# Reshaping a nanobody against a Stentor MD-2-related protein

The target is the MD-2-related lipid-recognition domain-containing protein from Stentor coeruleus.

Target sequence: MKTIILVSILIVFAFAEQNEYGIGQSCDSTTPFVVSNFAVDPFPPTAGVQMNVNMYGTFSKDTYVSDISVRTRLNGGAWSYKYIDVGQTFKYGQVYTFAFPVTAGSTSGLYETQVRLESKEGSPFSCWDFSYHIA

Starting nanobody, numbered sequentially along its chain: QVQLVESGGGLVQPGGSLRLSCAASGITFSDSTAGWYRQAPGKQRELVARSPSEDYTIYADSVKGRFTISRDNDKSTVYLQMNSLKPEDTAVYYCNIKEFGFGSASYTDSWGQGTQVTVSS

All structures and changes in binding described here are computed predictions, and none has been checked by experiment.

## CDR2 and the edges of the interface

P52V makes predicted binding much weaker. In the starting design, Pro52 of CDR2 rests against the target's Tyr83, whereas the valine mutant has no reliably modelled binding pose. Proline restricts the backbone, so it may shape the loop as well as supply a contact. The starting design remains the running best.

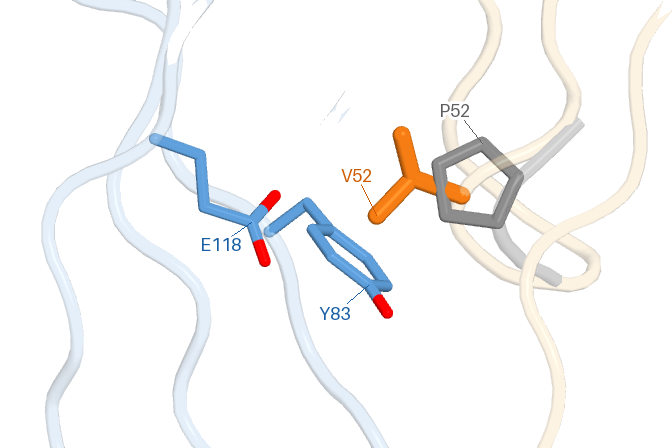
P52V laid onto the earlier pose near target Tyr83 and Glu118, with the old side chain gray, the new one orange and target residues blue. The close-ups each come from a single predicted structure, whose polar contacts are dashed; only those that persist from model to model count as bonds in the text.

When R50N and Y107F are introduced into the running best, predicted binding is greatly weakened. Arg50 in CDR2 forms salt bridges with the target's Asp67 and Glu118 and hydrogen bonds to the backbone of its Ser119 and Lys120. Tyr107 in CDR3 only grazes target Ser123 and Pro124. The mutant cannot be placed with confidence and is discarded. Short, neutral asparagine seems a poor substitute beside an acidic patch, although the two replacements are not tested separately.

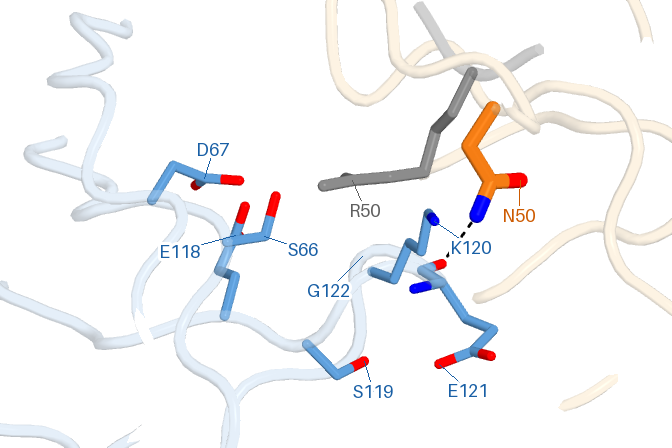
R50N, with target residues including Asp67, Glu118, Ser119 and Lys120.

The D31A and Y107W mutant is one to drop, as it is predicted to bind far worse. Asp31 in CDR1 lightly brushes the target's Trp79 and Tyr81, and the binder's Tyr107 is similarly peripheral, yet no dependable pose emerges with alanine and the bulkier tryptophan in their places. Such faint contacts do not explain the loss or show which replacement causes it.

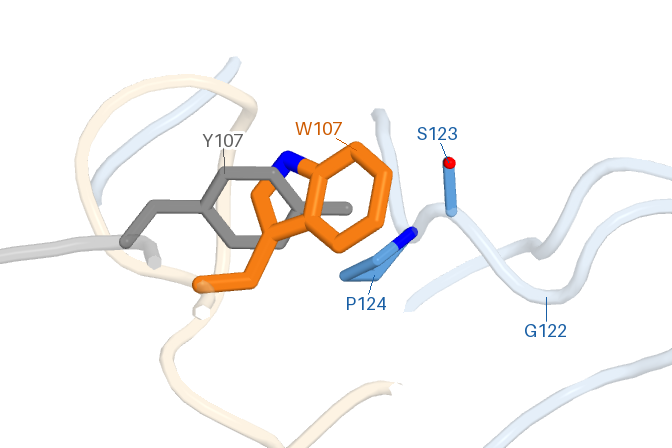
Y107W beside target Gly122, Ser123 and Pro124.

## Positions 53 and 56 in CDR2, and 101 in CDR3

The binder is next modified through S53T and G101L, and its predicted affinity rises. Ser53 scarcely reaches the target's Tyr83, while threonine, with its extra methyl group, packs against it. Gly101 has marginal contact with target Asp28 and Arg116, and leucine there makes no lasting contact. The contacts point to threonine, but this pair alone cannot settle the credit. Both replacements enter the running best.

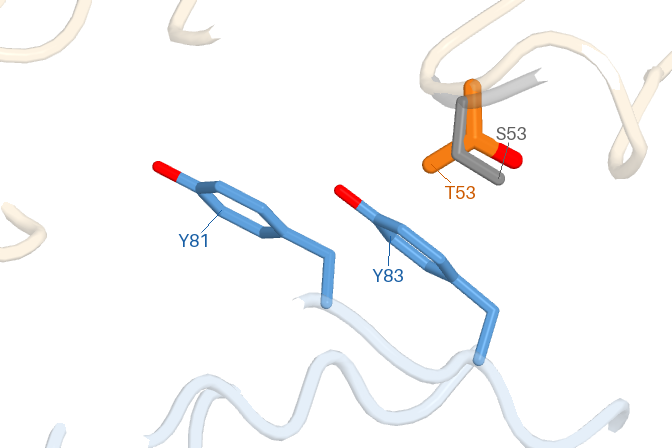
S53T beside target Tyr81 and Tyr83.

For mutant L101G, computed affinity is higher than that of the running best. Neither leucine nor the restored glycine holds a steady contact with the target. The pose shifts, and the binder's Arg50 loses its hydrogen bond to the backbone of target Ser119, so the contacts do not account for the gain. Glycine may simply allow CDR3 a more comfortable shape. The new running best differs from the start only by S53T, which shows that threonine helps by itself.

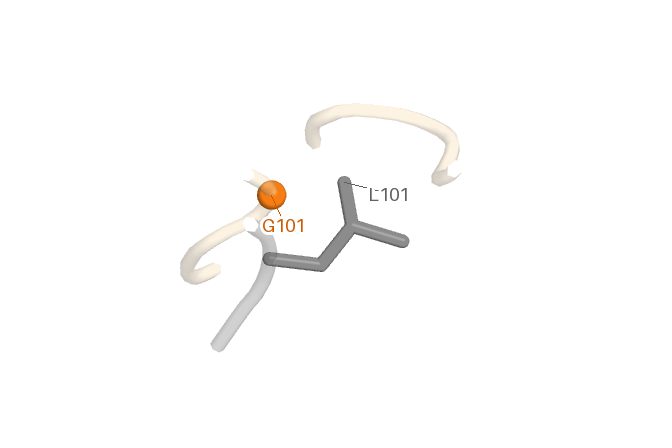
L101G, with no target residue close enough to be drawn.

Y56R makes modelled binding far weaker. The binder's Tyr56 lies against the target's Asp67, Tyr83 and Asp85 and forms a hydrogen bond with Asp85. Arginine might seem a natural partner for those aspartates, but the mutant yields no trustworthy pose and is set aside. This site probably relies on a flat ring with a well-placed hydroxyl, which a flexible charged chain cannot imitate.

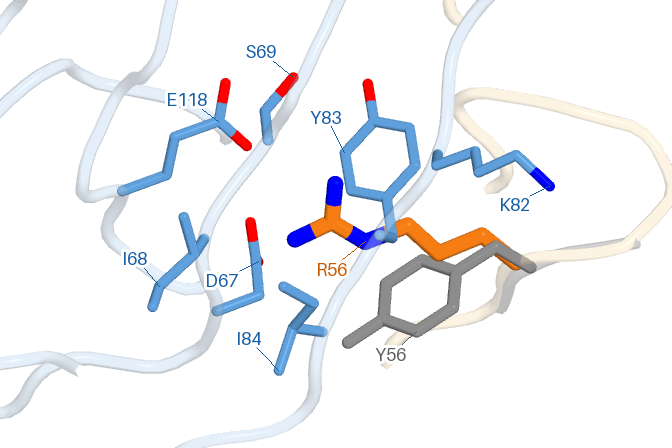
Y56R laid onto the earlier pose, with target residues including Asp67, Tyr83 and Glu118.

## The middle of CDR3

When F102Y is introduced into the running best, predicted binding is greatly improved. Phe102 packs against the target's Arg71 and Gln114. Tyrosine instead lies against target Trp79, Glu112 and Gln114 and forms hydrogen bonds with Glu112, Gln114 and Asp129. The added hydroxyl can both donate and accept hydrogen bonds, which likely suits this polar patch while the ring continues to pack.

The pose also shifts. The binder's Asp31 gains packing and a hydrogen bond with target Tyr81, and its Arg50 gains a hydrogen bond to target Ser66. Meanwhile, binder Leu47 loses contact with target Glu121, and binder Ile58 and Tyr59 release target Lys120. F102Y is carried forward with S53T.

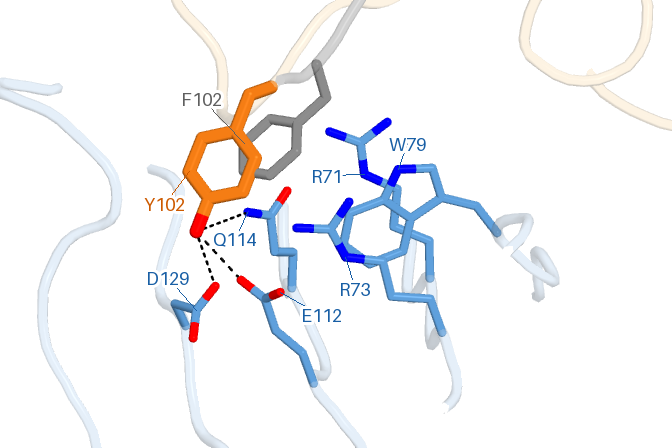
F102Y, with target residues including Trp79, Glu112, Gln114 and Asp129.

The S104N mutant is dropped, with far worse predicted binding. The binder's Ser104 forms hydrogen bonds to target Asp28 through both backbone and side chain, and nestles against target Pro124 and Phe125. Asparagine is also polar, yet keeps no stable contact, perhaps because it is too large for this spot. Contacts gained with target Lys120, including a salt bridge from the binder's Asp61, do not compensate.

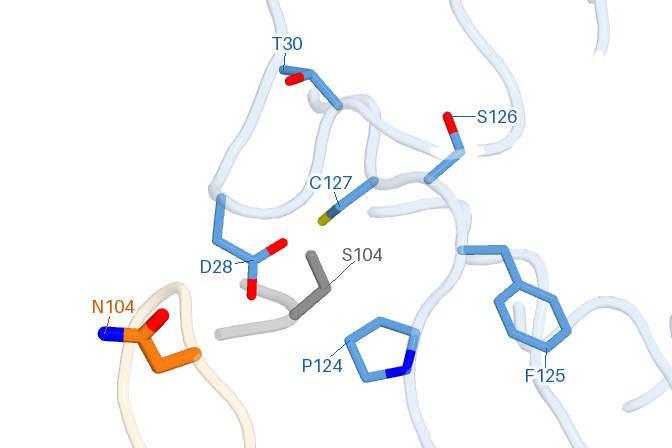
S104N, with target residues including Asp28, Pro124 and Phe125.

With F100N as the modification, the binder's expected affinity falls steeply. Phe100 packs against the target's Tyr81, Arg116 and Pro124, all of which offer surfaces suited to an aromatic ring. The smaller, polar asparagine holds none of them. The binder's Lys98 also loses its contacts with target Gly122 and Ser123, suggesting that the ring helps seat the surrounding loop. Phe100 stays.

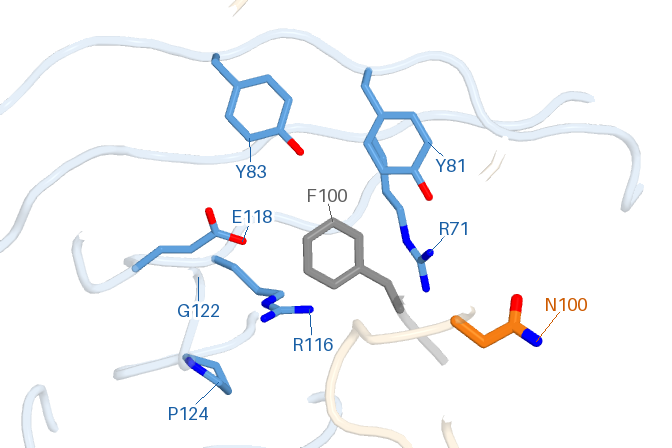
F100N, with target residues including Tyr81, Arg116 and Pro124.

For mutant G103E, predicted affinity is lower than that of the running best. The backbone of the binder's Gly103 forms hydrogen bonds with target Gln114 and Arg116. Glutamate trades these for a salt bridge with target Arg73, while the binder's neighbouring Tyr102 loses its hydrogen bonds to target Glu112 and Gln114. The new charge pair appears to be worth less than the network it disturbs, and glycine is retained.

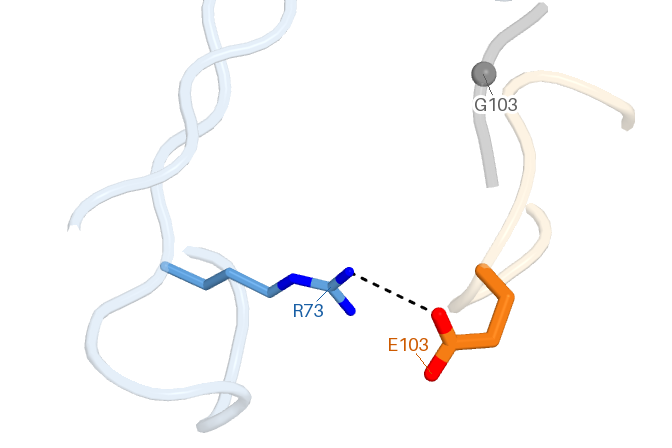
G103E beside target Arg73, with the old binder laid onto the new pose.

S104F makes computed binding much weaker. Phenylalanine packs against the target's Pro124 and Cys127, but serine's hydrogen bonds to target Asp28 disappear, and the binder's Phe100 comes away from target Tyr81. Extra hydrophobic surface seems a poor exchange for a compact polar fit, so the running best is unchanged.

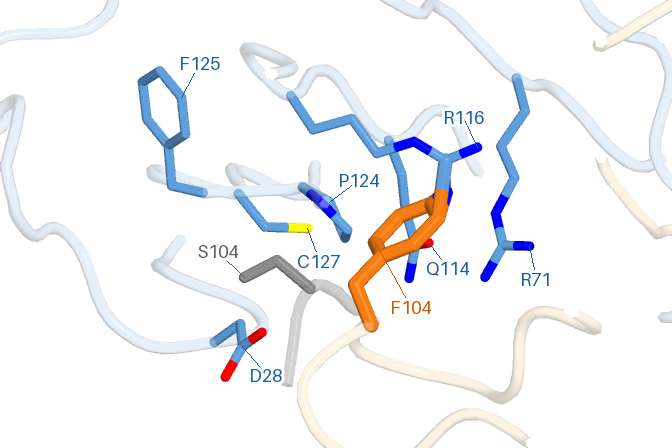
S104F, with target residues including Asp28, Pro124 and Cys127.

When S104H is introduced into the running best, modelled binding is sharply weakened. Histidine keeps a side-chain hydrogen bond to target Asp28, adds one to the backbone of target Ser29, and packs against both, along with target Pro124 and Cys127. However, the binder's backbone at positions 104 and 105 no longer bonds to Asp28. Asparagine, phenylalanine and histidine are all larger than serine and all lose its backbone bond, which suggests that a small residue lets the loop approach closely. Serine is kept.

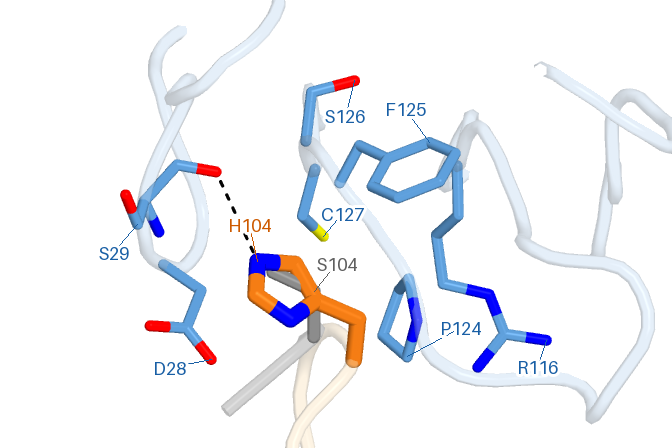
S104H, with target residues including Asp28, Ser29, Pro124 and Cys127.

## CDR2 and CDR3 at the acidic patches

The R50P mutant is rejected, since it is predicted to bind far worse. Proline can reproduce neither arginine's salt bridges to target Asp67 and Glu118 nor its hydrogen bonds to target Ser66, Ser119 and Lys120, and it may also distort the binder's backbone. No convincing pose is found.

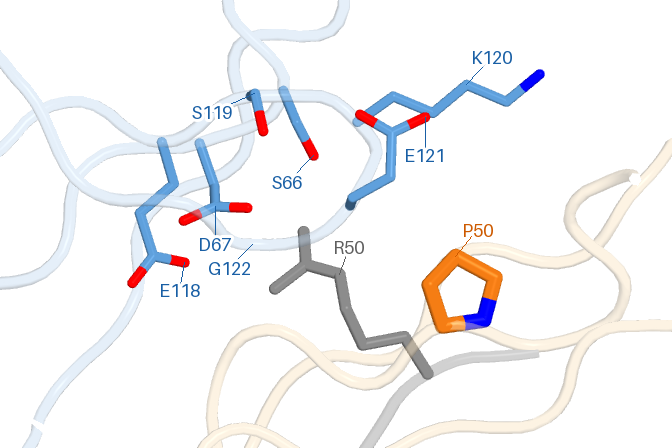
R50P laid onto the earlier pose, with target residues including Ser66, Asp67 and Glu118.

The binder is modified through Y102F and S106G, and its predicted affinity falls a long way. Without the hydroxyl, position 102 loses its hydrogen bonds to target Glu112, Gln114 and Asp129 and returns to packing against target Arg71 and Gln114. The binder's Asp31 also lets go of target Tyr81. Position 106 in CDR3 has no persistent contact as either serine or glycine. An effect of S106G cannot be excluded, but the earlier F102Y result makes the missing hydroxyl the likely cause. Neither replacement is kept.

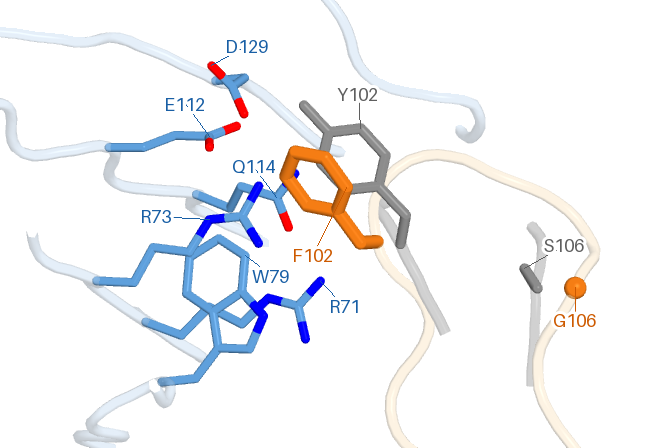
Y102F and S106G, with target residues including Arg71, Glu112, Gln114 and Asp129.

For the mutant combining R50L and Y56W, expected affinity is far lower than that of the running best. Leucine removes the positive charge facing target Asp67 and Glu118, while tryptophan enlarges the ring beside target Tyr83 and lacks tyrosine's hydroxyl for target Asp85. The complex cannot be modelled with confidence, and the pair is dropped. Either replacement could be responsible, though every mutant lacking Arg50 fares similarly.

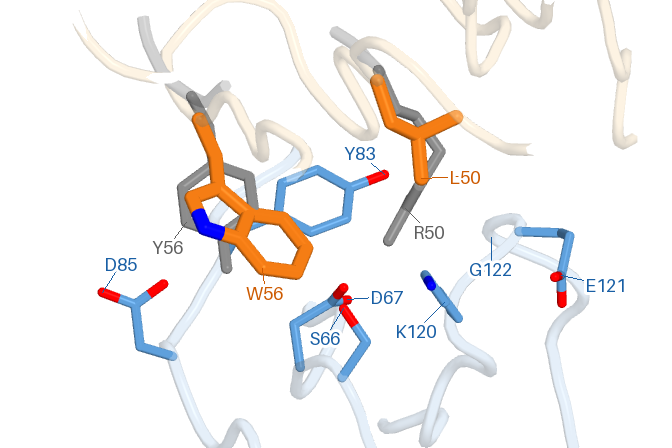
R50L and Y56W laid onto the earlier pose, with target residues including Asp67, Tyr83 and Asp85.

## The interface as a whole

The best design overall carries S53T and F102Y. It has a confidently modelled interface and is predicted to bind far better than the starting nanobody.

Final sequence: QVQLVESGGGLVQPGGSLRLSCAASGITFSDSTAGWYRQAPGKQRELVARSPTEDYTIYADSVKGRFTISRDNDKSTVYLQMNSLKPEDTAVYYCNIKEFGYGSASYTDSWGQGTQVTVSS

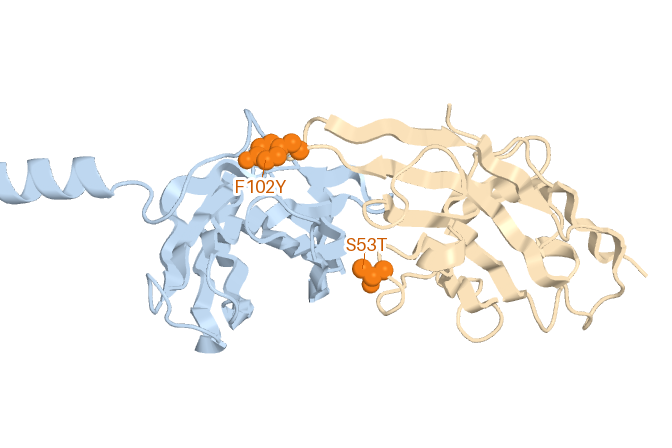
The whole final complex, with the target pale blue, the binder pale orange and the side chains changed by S53T and F102Y as orange spheres.

In CDR2, the predictions favor a long, positive arginine at position 50 to meet target Asp67 and Glu118. They also favor proline at 52, threonine at 53 and tyrosine at 56, gathered around target Tyr83, with the binder's tyrosine also bonding to target Asp85.

In CDR3, they favor an aromatic ring at 100 against target Tyr81, Arg116 and Pro124, and a hydroxyl-bearing ring at 102 for target Glu112, Gln114 and Asp129. Small residues suit the positions around those rings: glycine at 101 and 103 and serine at 104, where the binder's backbone bonds to target Arg71, Gln114, Arg116 and Asp28.

The predictions argue against removing the binder's Arg50, giving up its rings at 52, 56 or 100, or enlarging its small CDR3 residues, even when a bigger side chain offers a new salt bridge or more packing.